Scientist: The target is a dienelactone hydrolase domain-containing protein: MVNFAKDIEHSIIIPLAEAELNGILHIPQECRGMVLFAHGSGSSRLSIRNQHVARILNKAKLATLLFDLLTPEEDAIDNFTREFRFDIPFLASRLLDTTYWCSDELGNYHLNFGYFGASTGGGAAIVAAAKAPELIKAVVSRGGRPDLATESLPRLKAPTLLIVGGNDEVVIGMNEEAMAQMNCEKKLEIVPGATHLFEEPGALDIVANLAKLWFMQYLI

The starting minibinder is: RMPRSELIFVILDMIEYIQDNTPGGDDFLRAATKNQGEGFQTVLNTLSYEELEAVYDLLDEIIKSQ

In silico complex, binder last:
Amino acid sequence: MVNFAKDIEHSIIIPLAEAELNGILHIPQECRGMVLFAHGSGSSRLSIRNQHVARILNKAKLATLLFDLLTPEEDAIDNFTREFRFDIPFLASRLLDTTYWCSDELGNYHLNFGYFGASTGGGAAIVAAAKAPELIKAVVSRGGRPDLATESLPRLKAPTLLIVGGNDEVVIGMNEEAMAQMNCEKKLEIVPGATHLFEEPGALDIVANLAKLWFMQYLI
Amino acid sequence: RMPRSELIFVILDMIEYIQDNTPGGDDFLRAATKNQGEGFQTVLNTLSYEELEAVYDLLDEIIKSQ
């Protein structure tokens, strides 16, 4: 069987039943956990912000998969219509299908799975995790839209960390309202001085370290 | 009419896309908005709705031209 060399990034194709998705896979030595990234609206596996977080998780011995929720053809359509990027149930199904593929292909690594969702990807991550409570052990949302998860919020079992910038007041409110509907272990972390994109010096490092500690706690 | 906060979020997503995918895109975005190192949301929060629509239209054209 194909075995992925450890401690390097692999460009891969993820073969789902009705789509092939591009991904970037990294498996550290002696990892016990894996984090799949649900990118935000209009983003991709090439997100500079998500890649920064992933590298910090990899140093903490967490495997990571960054991947495109859309095929190149779907992405081209979405750039004009924006129909896919806000279709949360569709994006969540892509994330969940990709997770099942990882569970099958990487079964010999015995990995515990978690999700890191950015912006709209946070909503998709919650919906997907709510549908697979035995498989998804933790969720982290960065500047996210957990409100888009709607009826999935009370059903989510996975411990969930919501990270929001302190100067992102509208998004704070959205995350507080969503958190009030959740029944899982949950936490809201406010990053002082940060805005929606966490561009301020040190802000994204704070996000990455909060995510790392959360995933280490629940994915071991 | 889209609420102002939703328009800002759409614009921030477009900014992130350009930063990730357009060579020189970050420099262009900062020049076009006169952003000298501030977070883009801080700059967008100072704009009128009409100015935000103009920014949206400009970024939309850039993204669709790629």

Colleague: All structures and outcomes here are computed predictions, not measurements, and real binding may differ.

Scientist: What happens with F to M at position 9, D to Y at 60 and K to M at 64?

Colleague: This candidate is expected to reduce affinity, so the start remains the running best. In binder helix 1, F9 rests against target V170, V171 and H196, whereas methionine only grazes that area. In helix 4, Y60 loses the salt bridge to target R82, although M64 lies against target N79 and F80.

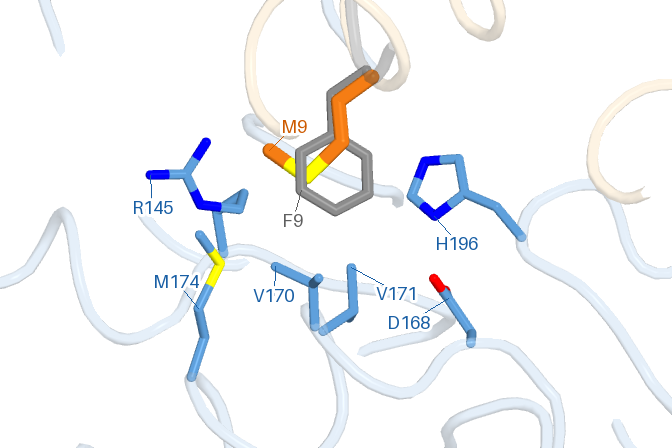
F to M at position 9 near target V170, V171 and H196, with the old side chain gray, the new orange and target residues blue. Each close-up shows one of several predicted models, with close polar atoms joined by dashes; the text goes by what most predictions agree on, which may be fewer bonds.

Scientist: How about M to I at position 14, N to L at 21 and D to L at 60?

Colleague: They are predicted to be very damaging. Binder positions 14 and 21, in helix 1, make little contact to begin with. A likelier cause is that uncharged L60 cannot pair with target R82, though binder F9 also slips off target V170.

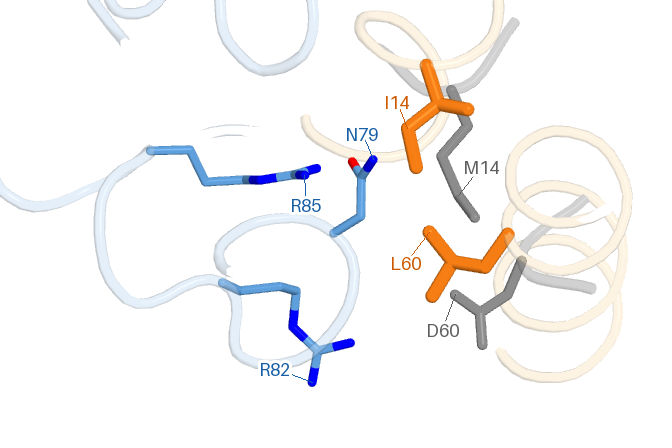
D to L at position 60 and M to I at 14, near target N79, R82 and R85.

Scientist: And F to I at position 9, D to L at 13 and F to L at 40?

Colleague: By the model, this candidate is far less likely to bind, and it has no reliable placement. It removes the rings of binder F9 and of F40, which sits in helix 3 against target E199. Leucine also cannot reproduce D13's hydrogen bond to target S41.

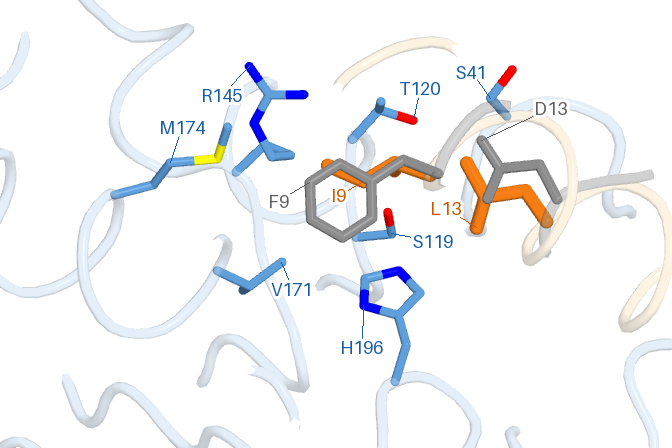
F to I at position 9 and D to L at 13, near target S41, V171 and H196.

Scientist: What about E to Q at position 16, D to G at 20 and F to Q at 40?

Colleague: Expected affinity falls sharply, and the binding geometry becomes uncertain. In helix 1, E16 pairs with target R49, and D20 hydrogen-bonds to the backbone of target I48. Losing these acids plausibly hurts, as might putting flexible glycine in a helix or removing the ring at 40.

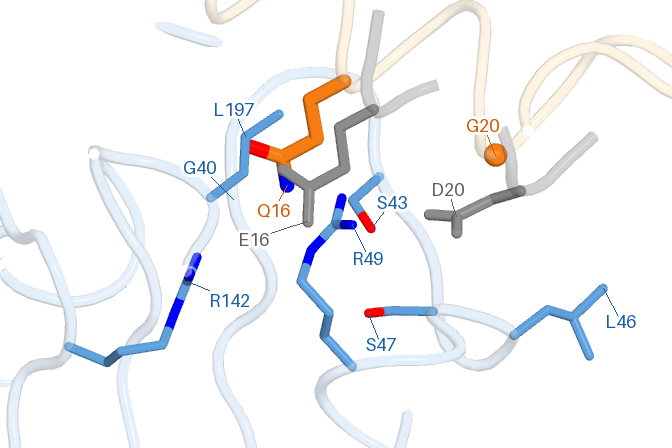
E to Q at position 16 and D to G at 20, near target S47, R49 and L197.

Scientist: Suppose we take E to W at position 6, F to Y at 9 and Q to H at 19?

Colleague: That is predicted to be severely damaging, with no dependable complex to inspect. Binder E6 has no stable contact to lose, while Q19 hydrogen-bonds to target R49. Tyrosine's hydroxyl may suit the target's valine patch poorly, but that effect is not isolated.

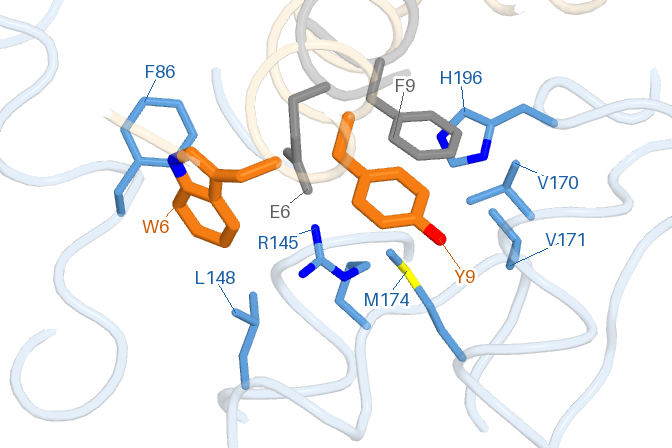
F to Y at position 9 and E to W at 6, near target F86, V170, V171 and H196.

Scientist: What comes of Y to K at position 17, E to S at 50 and I to V at 63?

Colleague: These are expected to enhance affinity, and all enter the running best. In helix 1, Y17 only skims the surface. Lysine's long, positively charged side chain forms a salt bridge with target D75 and hydrogen bonds with N79 and the G42 backbone. In helix 4, V63 now meets target N79, while S50 makes no lasting contact. The lysine looks influential, but the gain belongs to the set.

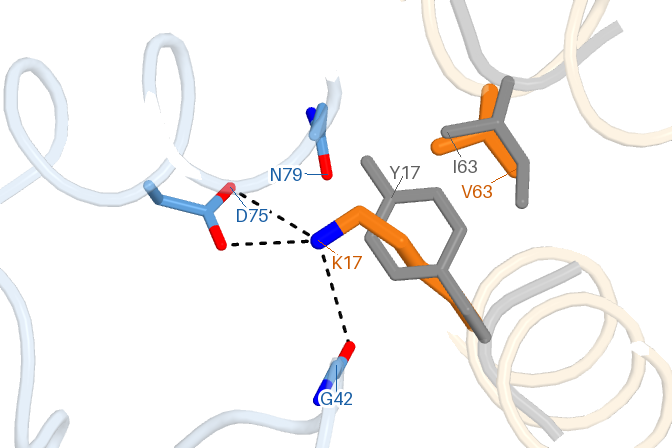
Y to K at position 17 and I to V at 63, near target G42, D75 and N79.

Scientist: And Q to R at position 19, F to Y at 40 and K to R at 64?

Colleague: Binding becomes much less likely, by the model. Binder R19 gains a salt bridge to target E199 but trades its hydrogen bond with target R49 for probable repulsion. Y40 keeps its backbone bond to target E199, while R64 keeps target F80 and loses N79.

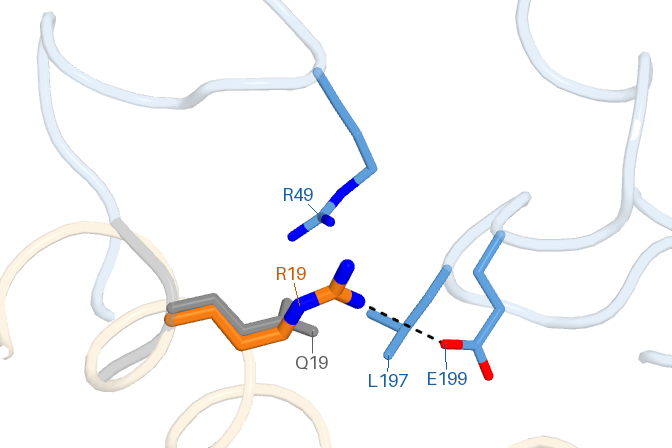
Q to R at position 19, near target R49, L197 and E199.

Scientist: What does D to E at position 27 do alone?

Colleague: It is predicted to be advantageous and joins the running best. Neither acid at this helix 2 position steadily touches the target. Binder Q19 gains a hydrogen bond and R30 a salt bridge, both with target E199, so the benefit may be indirect.

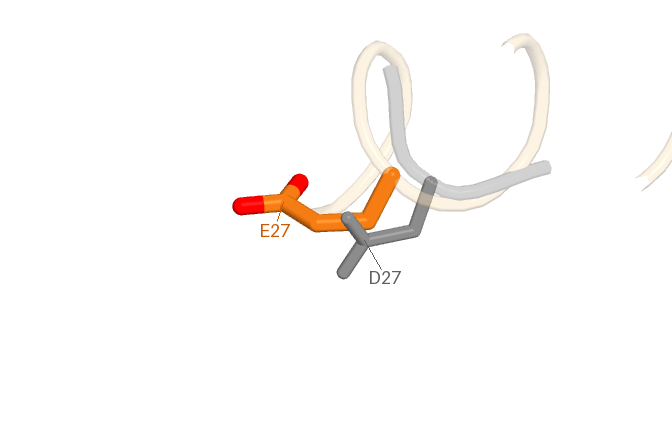
D to E at position 27, with no target residue close enough to draw.

Scientist: How about D to H at position 20, G to K at 39 and K to M at 64?

Colleague: They are expected to reduce affinity greatly, leaving no trustworthy pose. Binder D20 fits against target L46 and S47 while bonding to the I48 backbone, which histidine may not manage. Lysine could also crowd the binder's loop at 39.

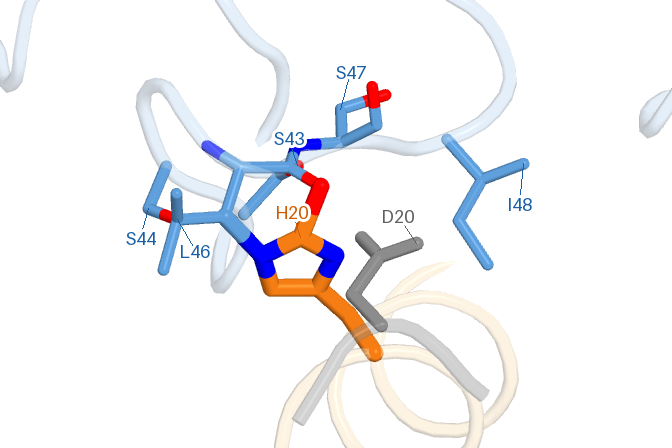
D to H at position 20, near target L46, S47 and I48.

Scientist: And F to M at position 9, D to S at 13 and I to L at 15?

Colleague: Predicted affinity drops steeply. M9 keeps target H196 but loses V170 and V171. The shorter S13 gives up aspartate's hydrogen bond to target S41 and salt bridge to R85, and L15 loses a faint touch on target L197. Helix 1 seems to loosen its hold.

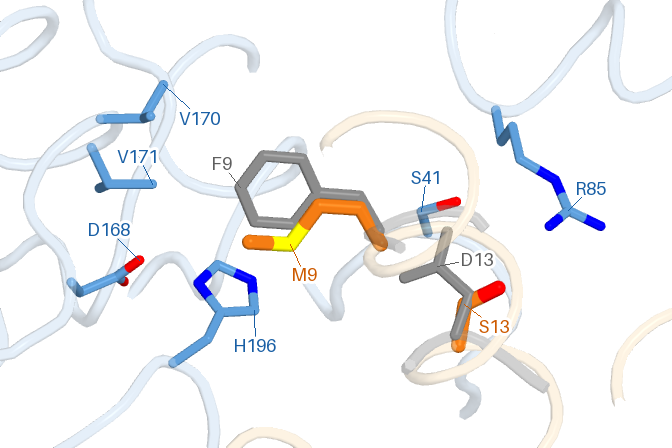
F to M at position 9 and D to S at 13, near target S41, R85, V170 and H196.

Scientist: What about F to D at position 9, E to D at 16 and R to L at 30?

Colleague: The model finds this far less likely to bind and cannot place it convincingly. D9 would bring charge to a hydrophobic patch, D16 may be too short for target R49, and L30 cannot form a salt bridge with target E199.

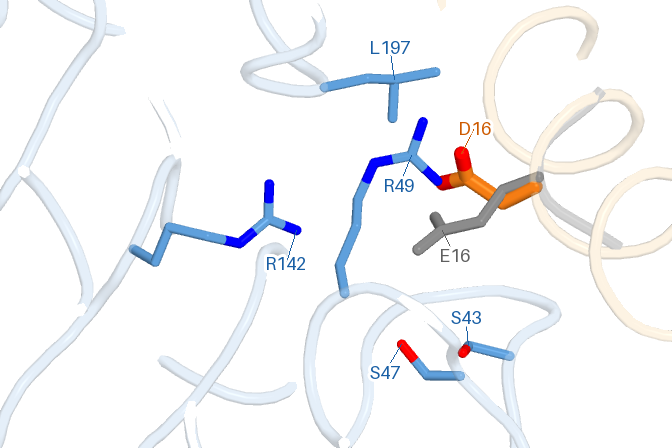
E to D at position 16, overlaid on the earlier design's pose near target R49 and L197.

Scientist: What follows from G to A at position 39, L to K at 58 and I to L at 62?

Colleague: This candidate is expected to enhance affinity and becomes the running best. A39 adds a methyl group against target E199, and binder F40 settles there too. That snugger fit may outweigh the lost links from binder Q19 and R30 to E199. K58 and L62, in helix 4, make no stable target contact but could contribute indirectly.

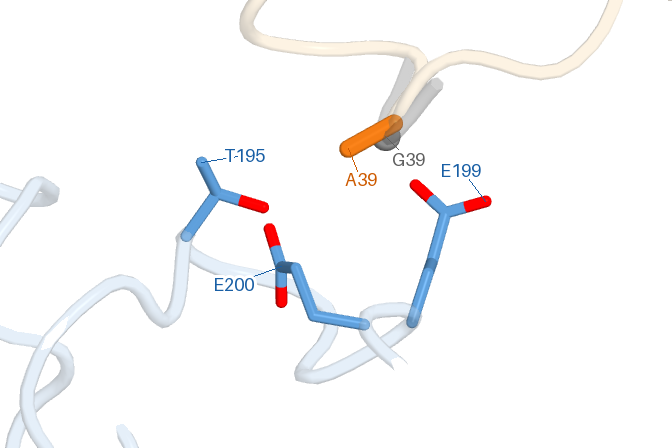
G to A at position 39, near target T195, E199 and E200.

Scientist: And D to R at position 20, F to N at 40 and Q to H at 41?

Colleague: These are predicted to be highly damaging, and the pose is unresolved. In helix 3, Q41 lies against target T195 and hydrogen-bonds to D168 and the H196 backbone. Histidine may not reproduce that geometry, though the charge reversal at 20 or the missing ring at 40 could matter as much.

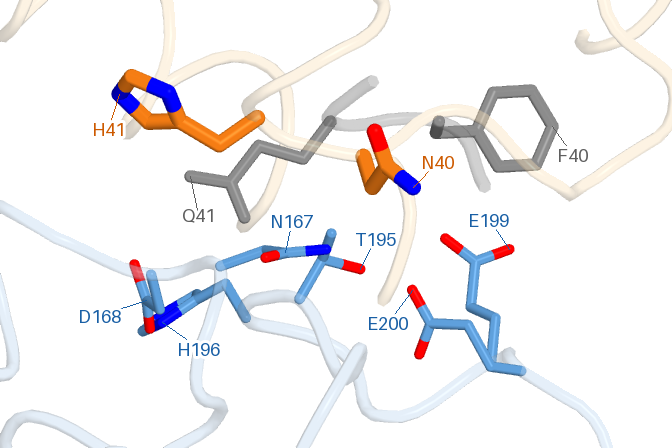
Q to H at position 41 and F to N at 40, overlaid on the earlier design's pose near target D168, H196 and E199.

Scientist: How about L to M at position 12, K to Y at 17 and D to E at 60?

Colleague: A large reduction in affinity is expected. M12 preserves leucine's contacts with target H196 and L197, but Y17 forfeits the bonds to target D75 and G42. E60 hardly engages target R82 despite keeping its charge, suggesting that length matters. Binder F9 also loses target V170.

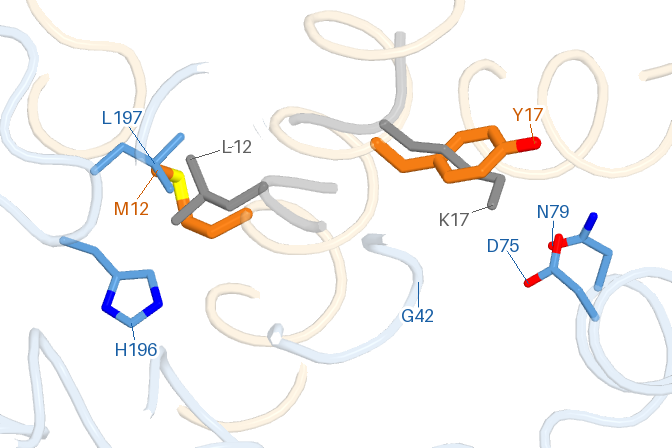
L to M at position 12 and K to Y at 17, near target G42, D75, H196 and L197.

Scientist: What of D to E at position 13, A to S at 39 and F to W at 40?

Colleague: This candidate is less likely to bind, by the model, and the contacts do not clearly explain why. E13 keeps target S41 and pairs with R82, while binder Y56 loses its hydrogen bond to that arginine. S39 trades contact with target E199 for a hydrogen bond to E200, and W40 retains phenylalanine's contacts.

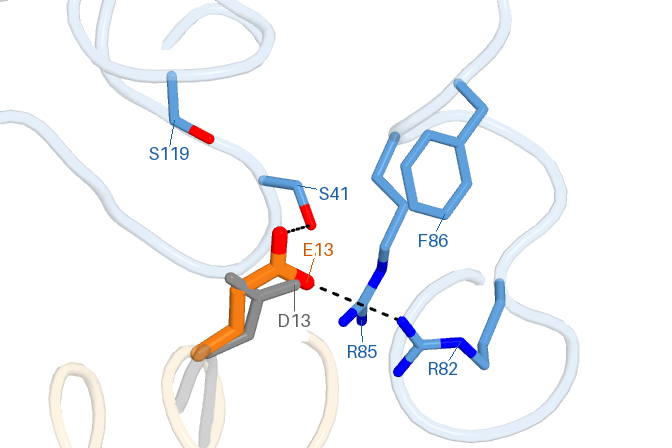
D to E at position 13, near target S41, R82 and R85.

Scientist: And L to Y at position 12, D to Q at 20 and V to N at 63?

Colleague: Together they are predicted to be very damaging. Y12 keeps target H196 and L197, Q20 swaps its bond to target I48 for bonds to S43, S44 and S47, and N63 only brushes target N79. Binder K17, A39 and Q41 lose target G42, E199 and D168, respectively, so the new bonds may come at the cost of overall fit.

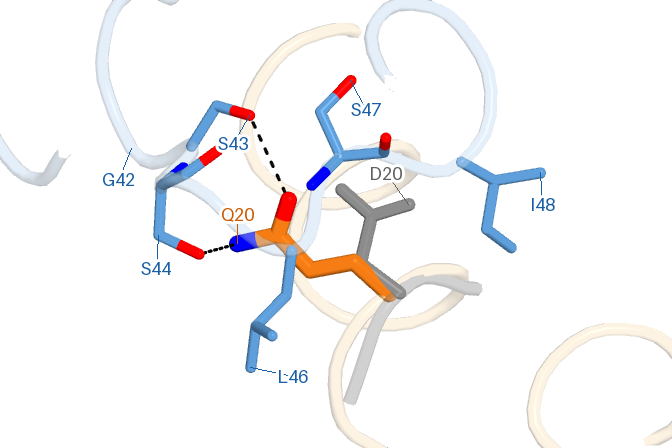
D to Q at position 20, near target S43, S44, S47 and I48.

Scientist: Which design is best overall?

Colleague: The one carrying K17, E27, A39, S50, K58, L62 and V63, which by the model is far more likely to bind than the start and has a confidently predicted interface: RMPRSELIFVILDMIEKIQDNTPGGDEFLRAATKNQGEAFQTVLNTLSYSELEAVYDKLDELVKSQ

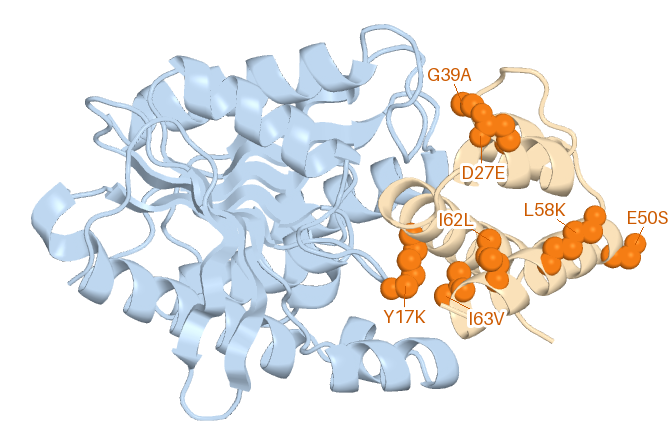
The final complex, with the target pale blue, the binder pale orange and side chains that differ from the start as orange spheres.

Scientist: So what does this target want from a binder?

Colleague: In helix 1, the predictions favor phenylalanine at 9 against target V170, V171 and H196, and a hydrophobic residue such as leucine at 12 against target H196 and L197. Along the same helix they favor matched polar groups: D13 for target S41, E16 and neutral Q19 for target R49, K17 for target D75 and G42, and D20 for the target's I48 backbone.

Elsewhere they favor small A39 and aromatic F40 against target E199, and the Q41 amide for target D168 and H196. In helix 4, Y56 and D60 hold target R82, while V63 and K64 cover target N79 and F80. Away from the interface, glutamate is preferred to aspartate at 27.

The predictions disfavor candidates that replace F9 or F40, remove or resize the interface acids, or put positive charge beside target R49. Since most substitutions come in groups, these preferences for individual positions remain largely inferences.